The target is a DUF2513 domain-containing protein from Leptotrichia.

Target sequence: MRLNPDLIRDILLKAELESYSILGSGDSWFDDDEKNYQKPKELSNYSDKEIEYHVKHLKEIDLLITKADYGKLIDILDLTVKGHNFVSNIKNDENWNKIKEISDNIGSSSVETLIKISDKLISELIDNQFIQHQ

Starting nanobody, numbered sequentially along the chain: QVQLVESGGGLVQAGGSLRLSCAASGFTSNFRSAHWYRQAPGKEREWVAAISKSGDSTHYADSVKGRFTISRDNAKNTVYLQMNSLKPEDTAVYYCNVDLLLGGGRFLDYWGQGTQVTVSS

Here is the predicted structure of the unmutated complex.
């Protein structure tokens, strides 16, 4: 499945605020909990399959802390330190749009590329602040 | 204030039995599933067993299947782990874990302090 940068951002922004669950494709262990599951409103525009794919990817690259998966629900506890650093760079909508534009121009949308672009953009914004004061 | 307190741990000889209890206080009736985990020295915490909110569905790690039984008494807000045919490999600190649902996919994750189980040969 192709990575969606906006879904990546939405997953991480919500994990900064609070712990939450998504509906995965695992075995149904707890029908009552799974029947009562409510998709977070921030993720309502994405399919459960799409969300699960992205969450598993973000866990593999050490941006999310998850509880061990039991049944269909996947529990996102928090961001890692690496996750917090990336989220801090992408919170601003104008910066995020520029990061995505640069990623498209390079022709790479890997999460590692988004992280690198976000770090460089913030570094340039910092440098511009010092230039403007001179 | 929500609290989980495990009890029932101790020293037991191989082949023996123990029953662990996890008493929950300060809870409403909004729990999801309840779990037992264990952690041996120098090892990662491992999942042991889980029980649904109603108690109708139970699941076990392969290493404990047929020897351990998870149960709950919702009137007492207590979760149990009956451990039979204990082996030295079962030596660990055992932790109770529950989640409190907040709605909209959100939850709070609660852990007890743990109770030591030591199985001698």
């Amino acid at each position: 499945m192709r990575l969606n940068p906006d879904l990546i951002r939405d997953i991480l922004l919500k994990a900064e605020l609070e712990s939450y669950s998504i509906l995965g494709s695992g075995d149904s262990w707890f029908d009552d909990d799974e029947k009562n599951y409510q998709k977070p409103k921030e993720l309502s525009n994405y399919s459960d399959k799409e969300i699960e794919y992205h969450v598993k990817h973000l866990k593999e690259i050490d941006l999310l802390i998850t509880k061990a998966d039991y049944g269909k629900l996947i529990d996102i506890l928090d961001l890692t330190v690496k996750g917090h650093n990336f989220v801090s760079n992408i919170k601003n909508d104008e910066n995020w749009n520029k990061i995505k534009e640069i990623s498209d121009n390079i022709g790479s949308s890997s999460v590692e590329t988004l992280i690198k672009i976000s770090d460089k953009l913030i570094s340039e914004l910092i440098d511009n602040q010092f230039i403007q004061h001179q | 204030q929500v609290q989980l307190v495990e009890s029932g741990g101790g020293l037991v000889q191989a082949g023996g039995s123990l029953r662990l209890s996890c008493a929950a206080s300060g809870f409403t009736s909004n729990f999801r599933s309840a779990h037992w985990y264990r952690q041996a020295p120098g090892k990662e915490r491992e999942w042991v067993a889980a029980i649904s909110k109603s108690g109708d569905s139970t699941h076990y790690a392969d290493s404990v299947k047929g020897r351990f039984t998870i149960s709950r008494d919702n009137a007492k807000n207590t979760v149990y782990l009956q451990m039979n045919s204990l082996k030295p490999e079962d030596t660990a600190v055992y932790y109770c874990n529950v989640d409190l649902l907040l709605g909209g996919g959100r939850f709070l994750d609660y852990w007890g302090q743990g109770t030591q189980v030591t199985v001698s040969s």

The structures and the effects on binding described here are all computational predictions, not measurements.

The first design is S33R+G104Y. In the binder's CDR1, Ser33 rests against target Phe30 and makes a backbone hydrogen bond to target Asp33, while Gly104 in CDR3 makes one to target Gln38. Predicted affinity increases, and this becomes the working design. Arg33 reaches target Leu73 as well as Phe30 and forms a salt bridge with Asp75, and Tyr104 keeps its backbone bond while leaning on target Lys41. Both larger side chains cover more surface, so either could be responsible.

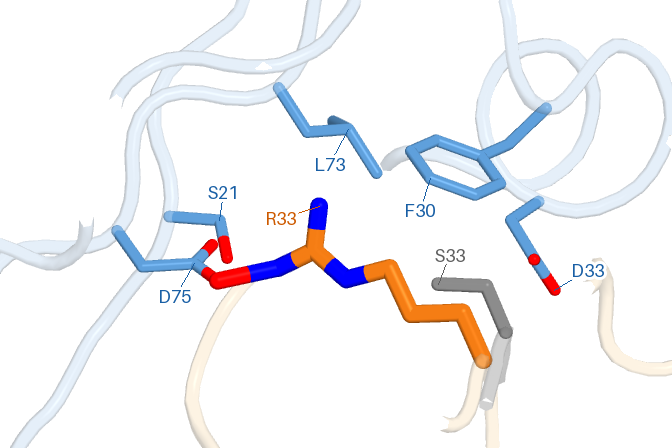
S33R is shown with the old side chain in gray, the new one in orange, and target residues including Phe30, Leu73 and Asp75 in blue. These views use one predicted model apiece and draw its polar contacts as dashes; some don't hold up in repeat predictions, and the text doesn't count them.

K53R changes a CDR2 lysine whose backbone hydrogen bonds to target Asp33. The swap is predicted to be harmless but no help, and it is not kept. Arg53 only grazes that aspartate, and binder Ser52 loses its hydrogen bond to target Asp32. With the charge conserved, these small shifts appear to matter little.

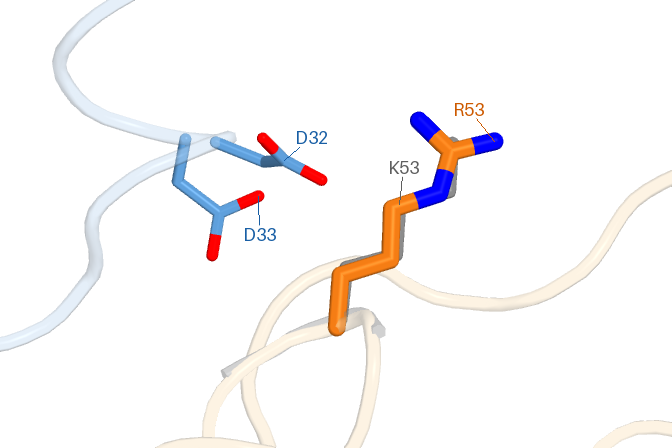
K53R is shown beside target Asp32 and Asp33.

K53T+Y104S replaces the same lysine along with the tyrosine lying against target Lys41. Predicted affinity decreases. Thr53 adds a hydrogen bond to target Asp33, while Ser104 keeps the backbone bond to target Gln38 but no longer reaches Lys41. The cost could come from lost aromatic packing or from removing a positive charge near the target's aspartates.

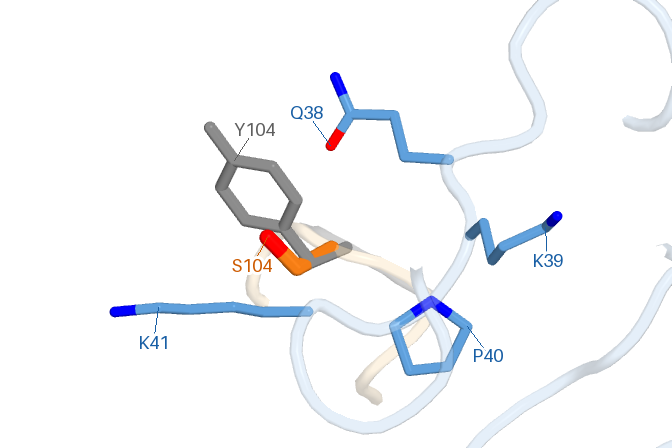
Y104S is shown with target Gln38, Lys39, Pro40 and Lys41.

Binder Ser52 touches target Phe30 and hydrogen bonds to target Asp32. Mutating it alone, S52V, is predicted to be harmful. Valine contacts target Phe30 and Asp31 but cannot make the hydrogen bond, and several neighboring contacts rearrange. A small hydroxyl probably suits this acidic stretch better than a branched hydrocarbon.

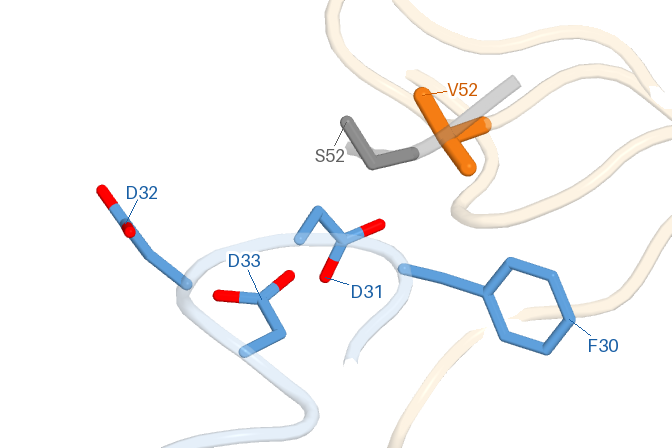
S52V is shown with target Phe30, Asp31, Asp32 and Asp33.

I51P+S52T alters that serine again, together with binder Ile51, which only brushes target Phe30. Predicted affinity falls sharply, and the binder cannot be placed reliably on the target. Proline removes a backbone NH and may distort the strand leading into CDR2, though its effect cannot be separated from the threonine's.

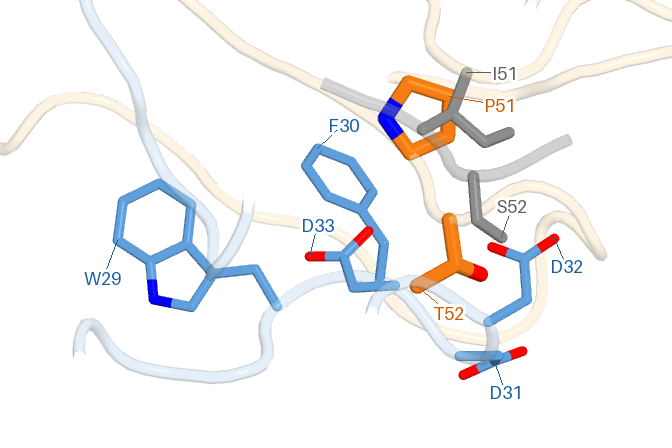
I51P+S52T is shown with the target stretch from Trp29 to Asp33.

In CDR3, R106Y replaces an arginine that lies along target Glu18 and forms a salt bridge with it. The mutation is predicted to be very harmful. Tyrosine still touches the glutamate but has no charge to offer, which suggests that the ion pair matters more here than the packing.

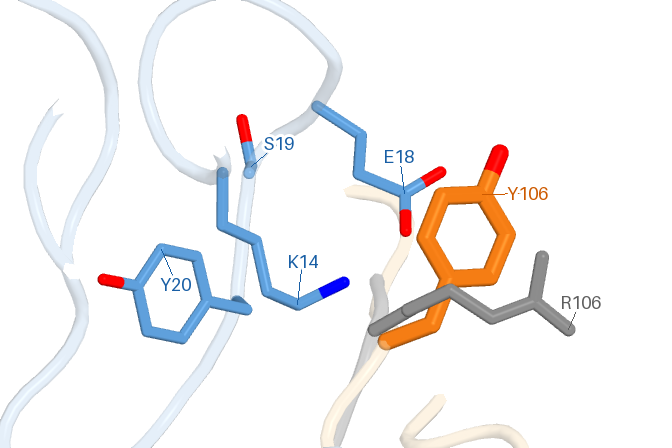
R106Y is shown with target Lys14, Glu18, Ser19 and Tyr20.

K53R+D109S combines the earlier swap beside target Asp33 with a change to binder Asp109, which pairs with target Lys67 and touches Leu77. Together they are predicted to be helpful, and both enter the working design. Arg53 has no stable partner in this model, and Ser109 hardly reaches either of the aspartate's neighbors. Since K53R alone makes no difference, D109S is the likely contributor. The contacts do not explain why giving up a salt bridge helps, although binder Tyr104 does gain packing against target Gln38.

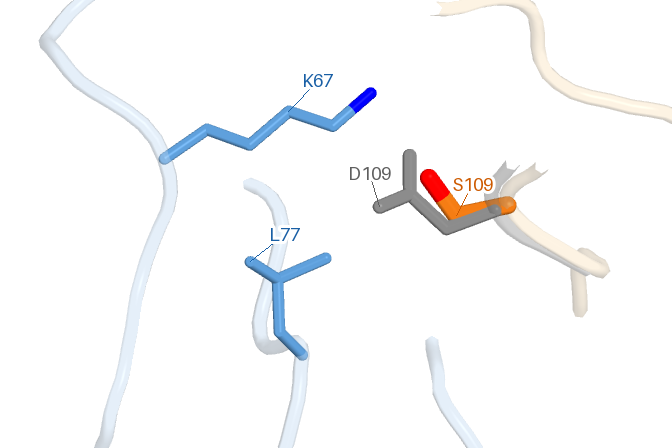
D109S is shown with target Lys67 and Leu77.

Next comes R33M+Y104I. Binder Arg33 now sits on target Phe30 and pairs with target Asp33 and Asp75, while Tyr104 lies against target Gln38 and Lys41. There is a large decrease in predicted affinity, with no trustworthy model of the complex. Losing the salt bridges, the aromatic ring or both could account for it.

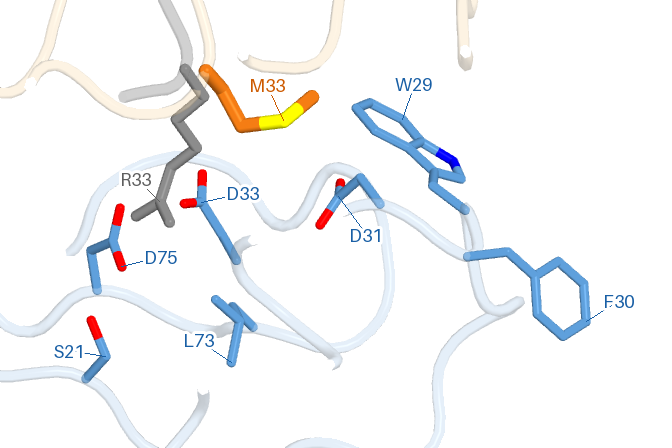
R33M is shown among target residues including Phe30, Asp33, Leu73 and Asp75.

H35D changes a CDR1 histidine that makes only glancing contact with target Phe30 and Lys67. Predicted affinity rises, and the working design takes on the mutation. Asp35 hydrogen bonds to target Tyr70, and binder Arg33 now engages that tyrosine too. A carboxylate is a good acceptor for the phenolic hydroxyl, and the nearby lysine probably favors its charge.

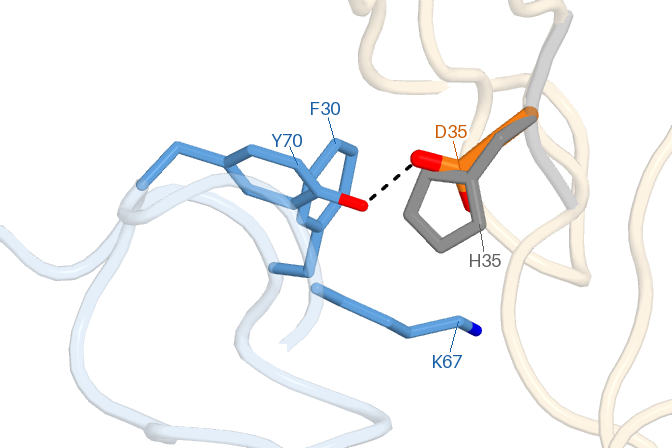
H35D is shown with target Phe30, Lys67 and Tyr70.

R53T+Y104S removes binder Arg53, whose backbone now bonds to target Asp32, and the ring lying on target Gln38 and Lys41. The pair is predicted to be harmful. Thr53 scarcely meets target Asp33, and Ser104 offers only a backbone bond to Gln38. Lost tyrosine packing is common to both designs with this threonine and serine, making it a plausible cause, but neither isolates it.

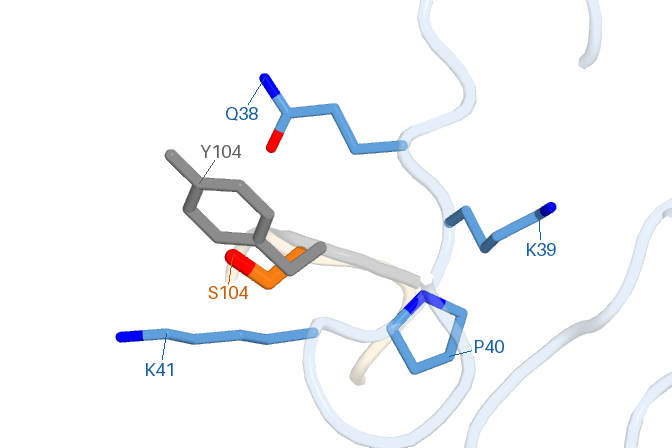
Y104S is shown against the target loop from Gln38 to Lys41.

G105E+F107V alters two CDR3 residues that pair backbone to backbone with the target: Gly105 with Ser21 and Gln38, and Phe107 with Ser19. The phenylalanine also nestles against target Ser19, Tyr20, Asp75 and Leu77. Predicted affinity drops steeply, and no dependable binding arrangement emerges. Glutamate may not fit where glycine approaches so closely, and valine may be too short to replace the ring.

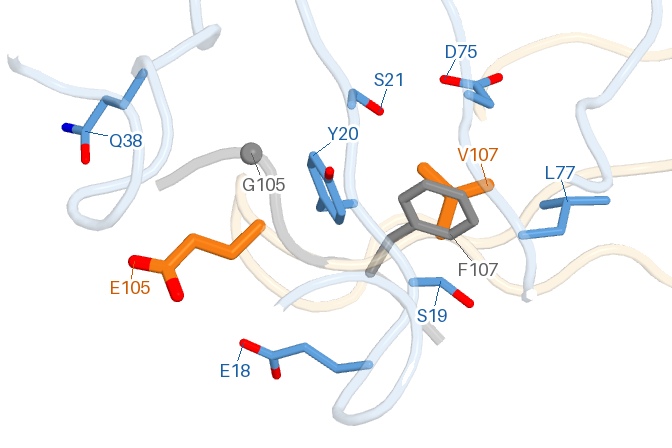
G105E+F107V is shown with target residues including Ser19, Tyr20, Ser21, Gln38 and Leu77.

D35L puts a hydrocarbon in place of the binder aspartate that bonds to target Tyr70. This lowers predicted affinity. Leu35 merely skims target Lys67, and the hydrogen bonds to Tyr70 from binder positions 33 and 35 both disappear. As with histidine, the comparison suggests that this spot prefers a short, negatively charged acceptor.

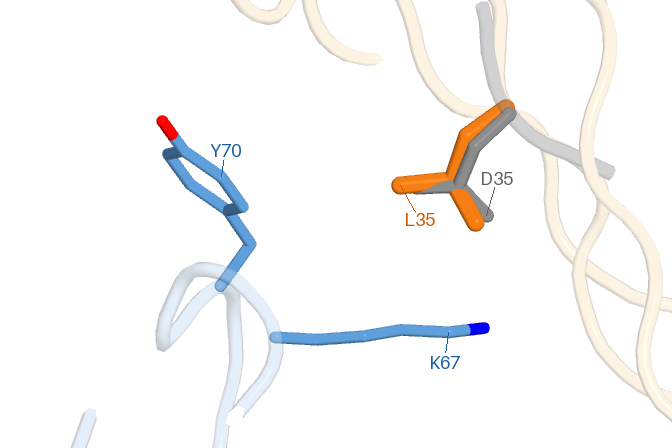
D35L is shown with target Lys67 and Tyr70.

A50V+D99Y changes binder Ala50, which touches target Phe30, and Asp99, which pairs with target Lys67 but lies near the like charge of Asp75. The combination is predicted to be strongly harmful. Yet Val50 adds contact with target Trp29, and Tyr99 packs against and hydrogen bonds to both Lys67 and Asp75. The lost Asp99 salt bridge or crowding by either larger residue may outweigh those gains, and binder Arg33 also loses its bonds to target Asp33 and Tyr70.

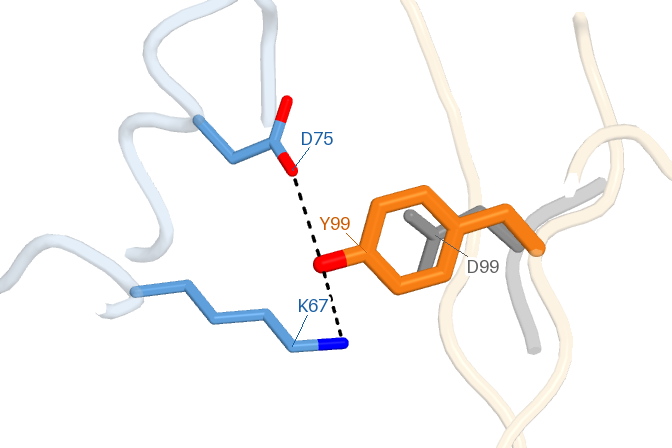
D99Y is shown with target Lys67 and Asp75.

F107V on its own replaces the ring that spans target Ser19, Tyr20, Asp75 and Leu77. Predicted affinity decreases greatly. Val107 keeps the backbone bond and the contacts with Ser19 and Tyr20 but falls short of Asp75 and Leu77, so the ring's reach seems important. This mutation could explain much of the G105E+F107V result, leaving the glutamate's effect unknown.

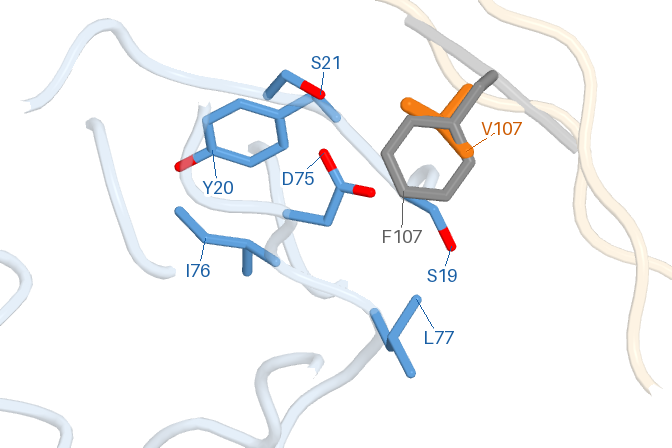
F107V is shown with target residues including Ser19, Tyr20, Asp75 and Leu77.

R33W exchanges the binder arginine that lies against target Phe30, Asp33 and Tyr70, hydrogen bonds to that tyrosine, and forms salt bridges with target Asp33 and Asp75. The mutation is predicted to be helpful and is kept. Trp33 gives up those polar bonds but retains the packing and extends it to target Leu73. Nearby, binder Asp35 gains a salt bridge to target Lys67, and binder Tyr37 settles against the same lysine. The broad indole probably fits this largely aromatic and hydrophobic patch better than a small or flexible side chain does.

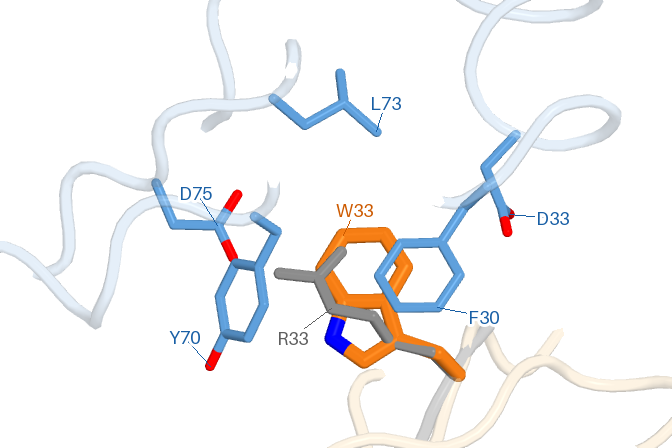
R33W is shown with target Phe30, Asp33, Tyr70, Leu73 and Asp75.

The best design overall is therefore S33W+H35D+K53R+G104Y+D109S relative to the start, with a confidently modelled interface and much higher predicted affinity.

Final sequence: QVQLVESGGGLVQAGGSLRLSCAASGFTSNFRWADWYRQAPGKEREWVAAISRSGDSTHYADSVKGRFTISRDNAKNTVYLQMNSLKPEDTAVYYCNVDLLLGYGRFLSYWGQGTQVTVSS

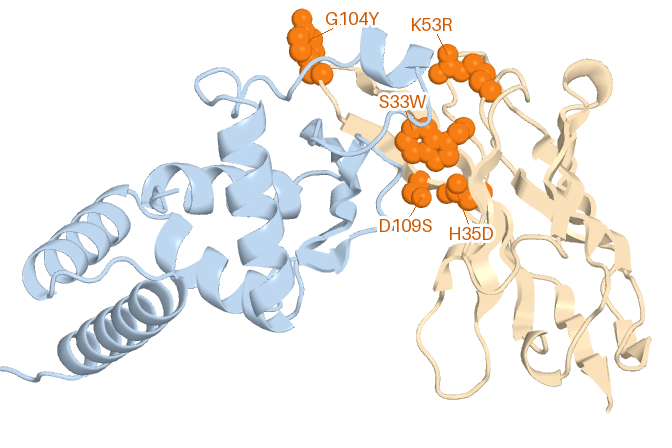
The final complex is shown with the target in pale blue, the binder in pale orange, and the side chains that differ from the start as orange spheres.

Against this target, the predictions favor large aromatic side chains supported by well-placed charges. In CDR1, that means tryptophan at 33 for the patch formed by target Phe30, Tyr70 and Leu73, and aspartate at 35 for target Tyr70 and Lys67. In CDR3, they favor a positive Arg106 opposite target Glu18 and the full ring of Phe107 reaching target Asp75 and Leu77. Binder Asp99, Tyr104 and Gly105 also look worth keeping, although the evidence comes only from paired mutations. In CDR2, serine is preferred to valine at 52, and either lysine or arginine serves at 53.

The predictions argue against shrinking Phe107, neutralizing Arg106, or putting aliphatic side chains at binder positions 35 and 52, and less certainly against proline at 51 or added bulk at 50 and 99 together. They do not favor every salt bridge: the one from Arg106 appears important, whereas those from binder positions 33 and 109 can be given up as predicted affinity increases.